Substitutions in a nanobody directed at a C-type lectin domain-containing protein

The target was a C-type lectin domain-containing protein from Acanthomorphata.

Target sequence: EERADVEEAQAPDKQLFLCVSPVRFSFCPDGWFKHGARCFRFVNSPMSWHNAEEYCNSLGAQLPSASNPSEYRFLQQLTQTASQTTAWLGGFYLQSRWMWIDRQGFYYANWYSQATATSYPCIYLNSNKGWSNANCNTNLRFICSVSPGSC

Starting nanobody, numbered sequentially along the chain: QVQLVESGGGSVQAGGSLRLSCAASGKTSSVLQYGWFRQAPGKEREGVAALNIDGGKPYYADSVKGRFTVSLDNAKNTVYLQMNSLKPEDTALYYCAASEASFNGYDFKILYEYWGQGTQVTVSA

Modelled complex:
Amino acid sequence: EERADVEEAQAPDKQLFLCVSPVRFSFCPDGWFKHGARCFRFVNSPMSWHNAEEYCNSLGAQLPSASNPSEYRFLQQLTQTASQTTAWLGGFYLQSRWMWIDRQGFYYANWYSQATATSYPCIYLNSNKGWSNANCNTNLRFICSVSPGSC
Amino acid sequence: QVQLVESGGGSVQAGGSLRLSCAASGKTSSVLQYGWFRQAPGKEREGVAALNIDGGKPYYADSVKGRFTVSLDNAKNTVYLQMNSLKPEDTALYYCAASEASFNGYDFKILYEYWGQGTQVTVSA
């Protein structure tokens, strides 16, 4: 690894999103795109939901929530820009409730289809439709997100 | 965008064989799994076989296991379904499907984003 942070040591390098101050995320690092207070990156390496979350965590990020139509539409556009139709989101089913791994409340819903949650407890988006659920062992490309406020 | 075109359907007597082809074009680099589905008149579309493009084992419905073989020619972006020992129960419109996901199984059709128009297979008693 290199001296990438000699340019801007505390600006995140490729895999490092260090929470050094609230203003460190005034803009997103190269390869990440800003929407609202968050930075987003599409990862073009298919993984299970759990492995995708761990990959995001290695970058200081998480699989994303979508808490309103504007956020969902942005995630759809990011997926389309990557020339993909589907991507994991951070939604999961635990003890009879849907939750977001990034700790946002699950109040907005944009289901295109909803299979039995106990069998299909992980949420993915479609870039042309609302989200659906699938078996978490499915390998799918995904989006990582990070929020400066989550420090 | 992925386009899928099936061919190779037709009529055959019970015990016979057919080989279906599915030519994929467009953004095929996004595809991680191909599937074959079939629909008999008055019935729901059901999964028959699936193949993960990264070298995993194929998946088959119990009703066709040992008789059907799915394969992929990566150079031609063409998926095949070799159907042997055909039975009248195999009569259906056969569809090729493609998914940007890979998963263990043959019959989770919501994850298949791309579908062909289908090719008819008719098996006479």

All structures and binding outcomes described here were computed, not measured.

1. Mutant L111E behaved, in prediction, as a greatly improved binder relative to the starting design. In the binder's CDR3, Leu111 had packed against target Tyr124, whereas glutamate hydrogen-bonded to target Ser113, Tyr124 and Asn126. A carboxylate probably suited these hydroxyl and amide groups better than a hydrocarbon did. Although binder Ser30 lost its bonds to target Ser83 and Gln84, and binder Phe108 left target Tyr120, the substitution was carried forward.

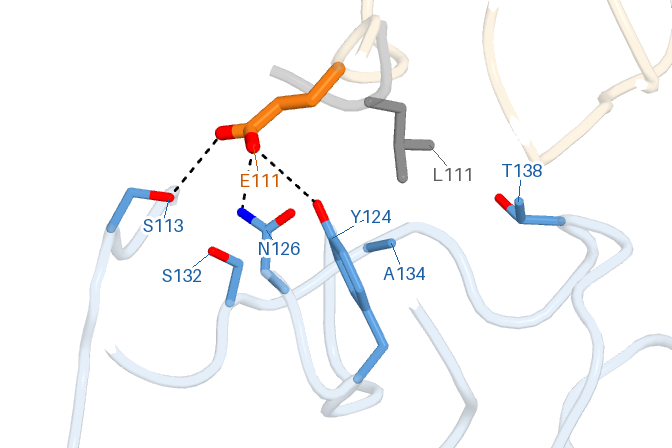
L111E near target Ser113, Tyr124 and Asn126, with the old side chain in gray, the new one in orange and target residues in blue. Throughout, dashed lines are the polar contacts of just the one model drawn; the discussion ignores those that don't recur across predictions.

2. With E100D in place, the binder was predicted to fall far short of the best design so far. Glu100 of CDR3 had packed on target Gln84 and Thr85, hydrogen-bonded to the side chains and backbones of Thr85 and Thr86, and bonded through its own backbone to Arg141. The mutant could not be placed reliably on the target. Aspartate keeps the charge but is one methylene shorter, which suggests that this network depended on reach.

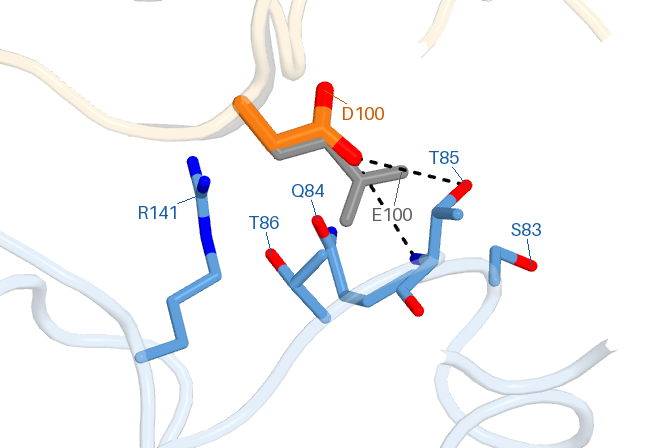
E100D beside target Gln84, Thr85, Thr86 and Arg141.

3. The combination of S30Y, L32F and S102W was a large predicted loss for binding. In CDR1, the backbone of Ser30 had bonded to target Arg141 and Leu32 had rested on target Pro46, while Ser102 of CDR3 had formed a backbone-to-backbone hydrogen bond with target Asn139. No dependable binding geometry emerged. The aromatic rings may have crowded these close approaches, but no single substitution could be blamed.

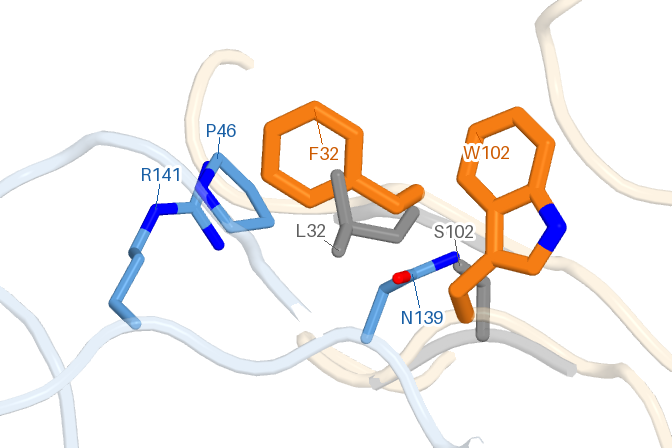
S102W and L32F laid onto the earlier design's pose, with target Pro46, Asn139 and Arg141.

4. Upon E113D, the complex was predicted to form less readily. Glu113 of the binder's CDR3 had packed on target Thr86, but aspartate only grazed Thr86 and Asn126, and binder Glu111 lost its bond to target Ser113. The shorter side chain apparently could not span the gap, and glutamate was retained.

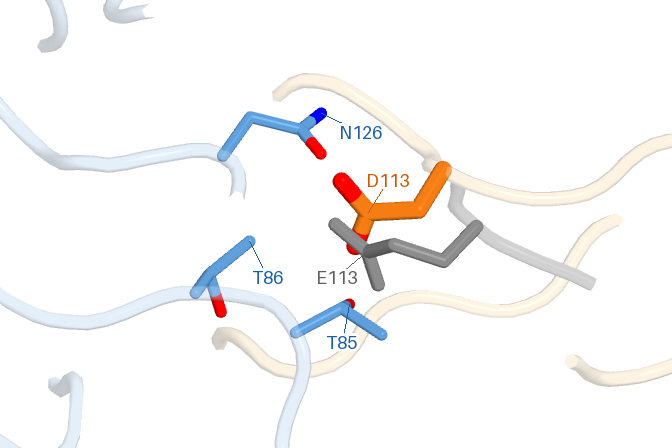
E113D with target Thr85, Thr86 and Asn126.

5. The F108S mutant showed better predicted binding and became the best design so far. Neither phenylalanine nor serine held a persistent target contact at this CDR3 position, so the contacts did not explain the gain. A small polar residue may simply have suited the loop better than a hydrophobic ring left without a partner.

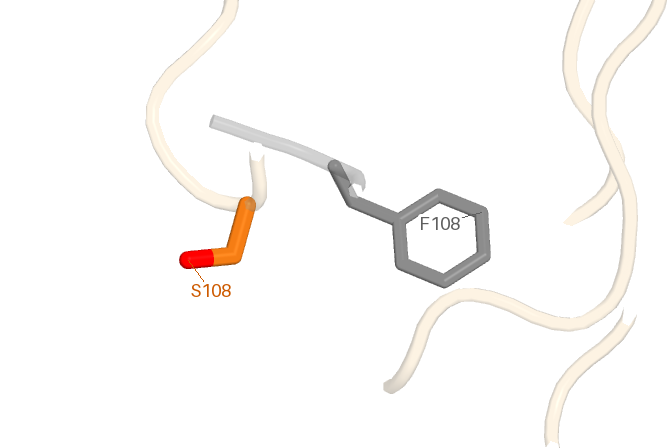
F108S, with no target residue near enough to be drawn.

6. K109G was expected to make the binder neither appreciably tighter nor looser. Lys109 of CDR3 had packed on target Tyr120, whereas glycine only brushed Tyr120, Tyr124, Asn133 and Ala134. Binder Ser108 gained a backbone-to-backbone bond with target Asn135 and packing on Thr138, and binder Ile110 settled against target Tyr124, but binder Glu111 lost its bond to target Asn126. These changes seemingly offset one another, and the substitution was not adopted at this step.

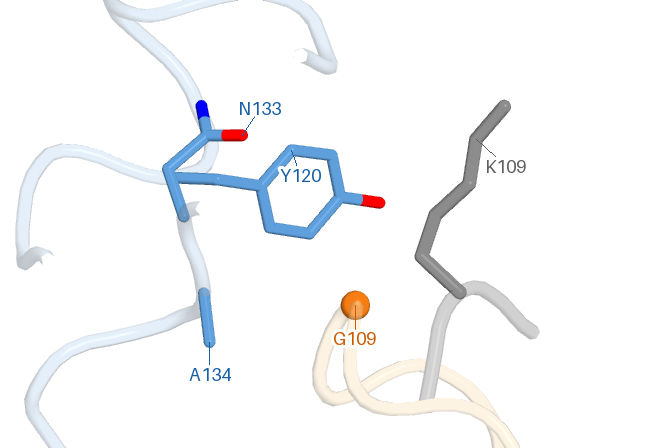
K109G near target Tyr120, Asn133 and Ala134.

7. Mutant F103Y behaved in the model as a binder roughly equivalent to the best design so far. Both rings packed from CDR3 against target Asn135 and Asn137, and the added hydroxyl found no hydrogen-bonding partner on the target. Binder Lys27 lost its bond to target Ser83. The best design so far was unchanged.

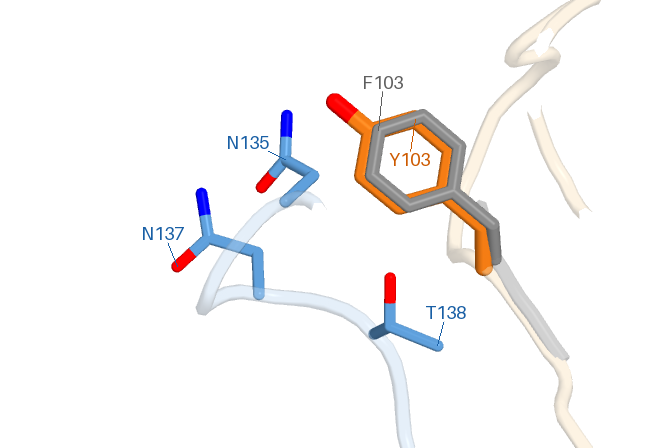
F103Y against target Asn135, Asn137 and Thr138.

8. With E113A in place, the binder underperformed the best design so far by a wide predicted margin. Glutamate had packed on target Thr86, and its truncation left no credible placement of the binder. Since aspartate had done less harm than alanine, both length and the carboxylate may have mattered, although so modest a contact did not fully account for the loss.

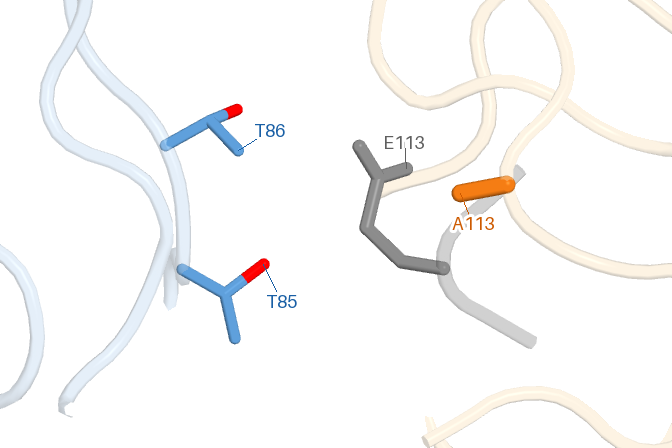
E113A beside target Thr85 and Thr86.

9. Together, F103Y, Y106F and K109G were a predicted gain for binding, and all were carried forward. Binder Tyr103 now hydrogen-bonded to target Asn135 and extended its packing from Asn135 and Asn137 to Thr138. Position 106, also in CDR3, had no lasting target contact before or after. Gly109 again gave up firm packing on target Tyr120, while binder Ser108 engaged target Asn135 and Thr138 and binder Ile110 met target Tyr124. Binder Lys27 lost packing on target Ser83, and binder Glu111 its bond to target Asn126. F103Y and K109G had each been neutral alone, so they may have cooperated, but Y106F was never tested separately and the credit could not be divided.

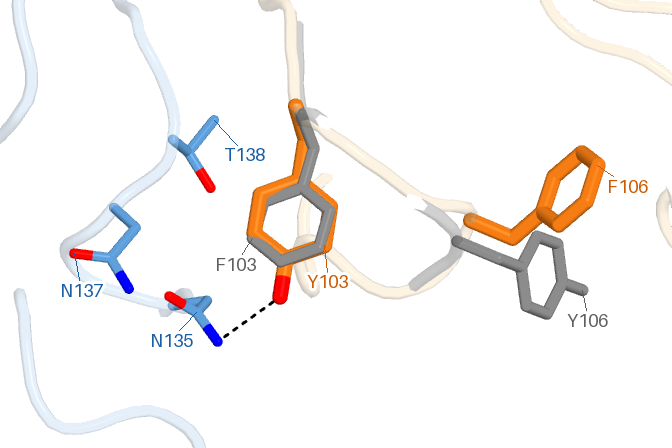
F103Y and Y106F, with target Asn135, Asn137 and Thr138.

10. Upon S108W, the modelled complex formed less readily, and serine was kept. Tryptophan preserved both the backbone bond to target Asn135 and the packing on Thr138, so the contacts offered no explanation. Taken with the earlier benefit of removing phenylalanine, the result suggested that a bulky aromatic side chain was a burden here.

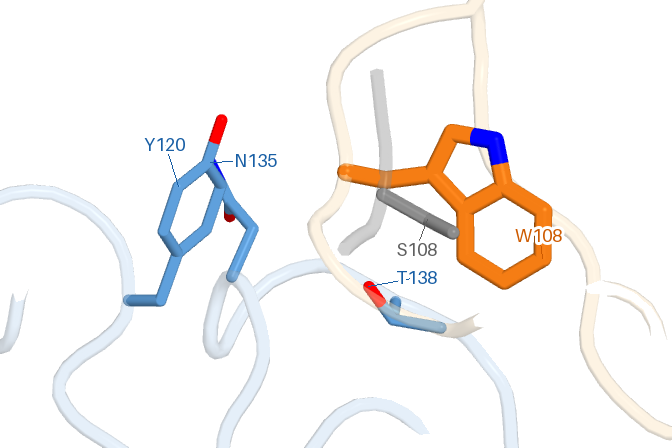
S108W near target Tyr120, Asn135 and Thr138.

11. The mutant carrying Y103K, S108T and G109S showed much poorer predicted binding. Binder Lys103 and Thr108 kept none of their predecessors' steady contacts with target Asn135, Asn137 and Thr138, although binder Ser109 packed on target Tyr120 and Ala134. Loss of the flat ring, branching at position 108 and reduced backbone freedom at position 109 could each have loosened CDR3 from this target loop, and their effects were not separated.

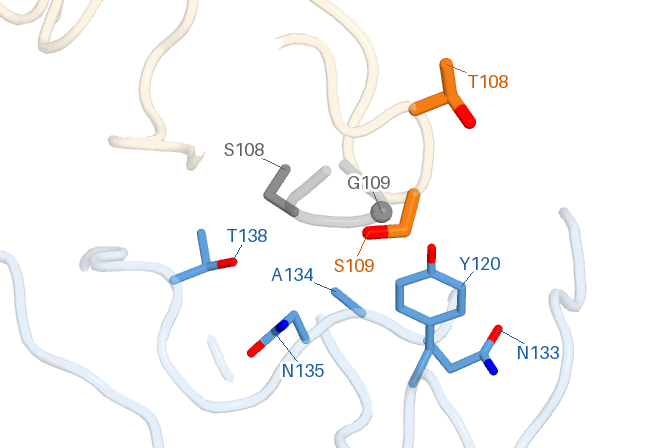
G109S and S108T, with target Tyr120, Ala134, Asn135 and Thr138.

12. I53V was predicted to leave the binder about as tight as the best design so far. Neither isoleucine nor valine made sustained contact with the target from this CDR2 position, so removing a methyl group presumably mattered little. The substitution was not kept.

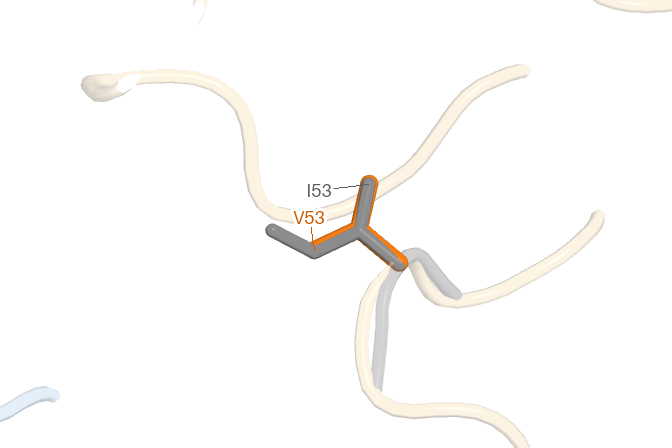
I53V, with no target residue within drawing range.

13. The mutant combining S30L, Y103A and E113N behaved as a severely compromised binder in the prediction. Binder Leu30 lacked the backbone bond to target Arg141 and only skimmed it, Ser83 and Gln84. Binder Ala103 retained just a faint touch on target Thr138 in place of tyrosine's hydrogen bond and packing. Binder Asn113 lost even the light contact that glutamate had made with target Thr85 and Thr86. Several parts of the interface weakened at once, leaving each substitution's share unknown.

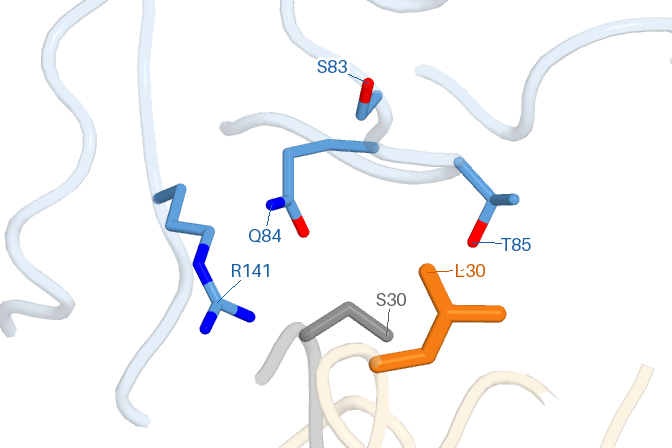
S30L near target Ser83, Gln84, Thr85 and Arg141.

14. With D107I in place, the binder was computed to perform far below the best design so far. Asp107 of CDR3 had both packed on and hydrogen-bonded to target Tyr120, and the mutant had no reliable docked arrangement. Isoleucine's side chain cannot accept a hydrogen bond from a phenolic hydroxyl, so a polar anchor was probably lost.

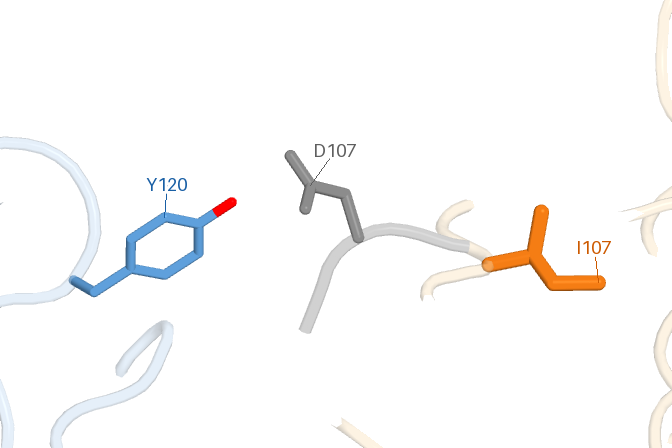
D107I laid onto the earlier design's pose, beside target Tyr120.

15. S102P was a large loss for predicted binding. The backbone bond from binder Ser102 to target Asn139 disappeared, and the binder adopted a different pose, with proline packed on target Tyr124 and Thr138. Proline lacks an amide hydrogen and restricts the backbone, either of which could have disrupted the original pairing.

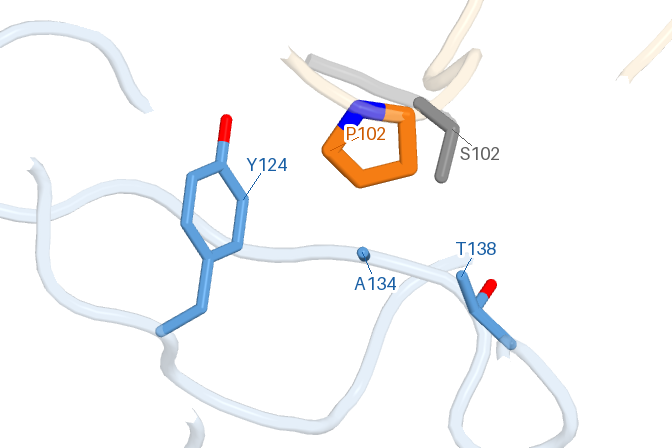
S102P with the old binder laid onto the new pose, near target Tyr124, Ala134 and Thr138.

16. Upon S30T, I110F and Y114L, the complex was expected to form less readily. Binder Thr30 kept the backbone bond to target Arg141. In CDR3, Phe110 extended isoleucine's packing on target Tyr124 and Ala134 to Thr86, Thr138 and Leu140, while Leu114 lost tyrosine's marginal contact with target Thr85. Binder Ser29 lost its backbone bond to target Arg141, and binder Ser108 its packing on target Thr138. The larger ring may have displaced its neighbours, but no substitution was tested alone, and none was kept.

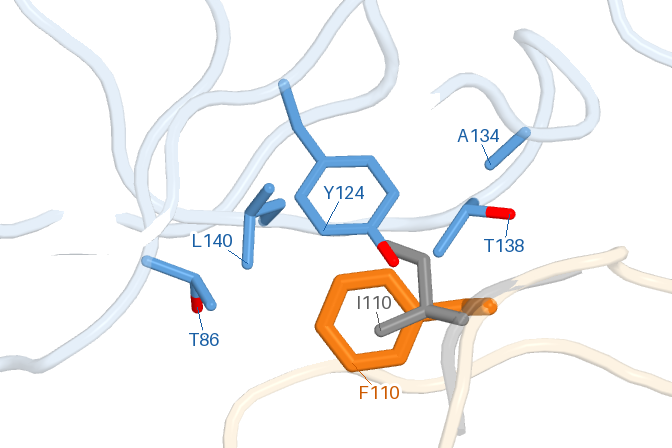
I110F among target Thr86, Tyr124, Ala134, Thr138 and Leu140.

The best design overall was the ninth mutant, which differed from the start by F103Y, Y106F, F108S, K109G and L111E. It was predicted to bind far better than the starting nanobody, and its interface was modelled with confidence.

Final sequence: QVQLVESGGGSVQAGGSLRLSCAASGKTSSVLQYGWFRQAPGKEREGVAALNIDGGKPYYADSVKGRFTVSLDNAKNTVYLQMNSLKPEDTALYYCAASEASYNGFDSGIEYEYWGQGTQVTVSA

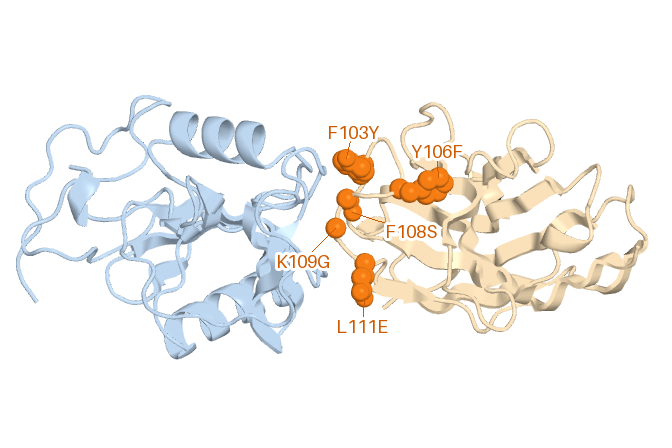
The final complex, with the target in pale blue, the binder in pale orange and the side chains that differ from the start as orange spheres.

Overall, the predictions favored a largely polar interface carried by the binder's CDR3. They called for a full-length glutamate at position 100 against target Thr85 and Thr86, Ser102 pairing through its backbone with target Asn139, and Asp107 bonding to target Tyr120. An aromatic ring at 103, with small residues at 108 and 109, suited the target loop from Asn135 to Thr138, and Ile110 supplied packing on target Tyr124 and Ala134. Glutamate was also preferred at binder positions 111 and 113, although neither held a firm contact in the final model. CDR1 added support, with Lys27 bonding to target Ser83, the backbones of Ser29 and Ser30 to target Arg141, and Leu32 packing on target Pro46 and Arg141. The predictions disfavored shortening Glu100 or Glu113, proline at 102, a hydrophobic replacement for Asp107 and a bulky aromatic at 108. Less certainly, because the evidence came from combined substitutions, they also disfavored removing the ring at 103 or enlarging residues 30, 32, 102 and 110.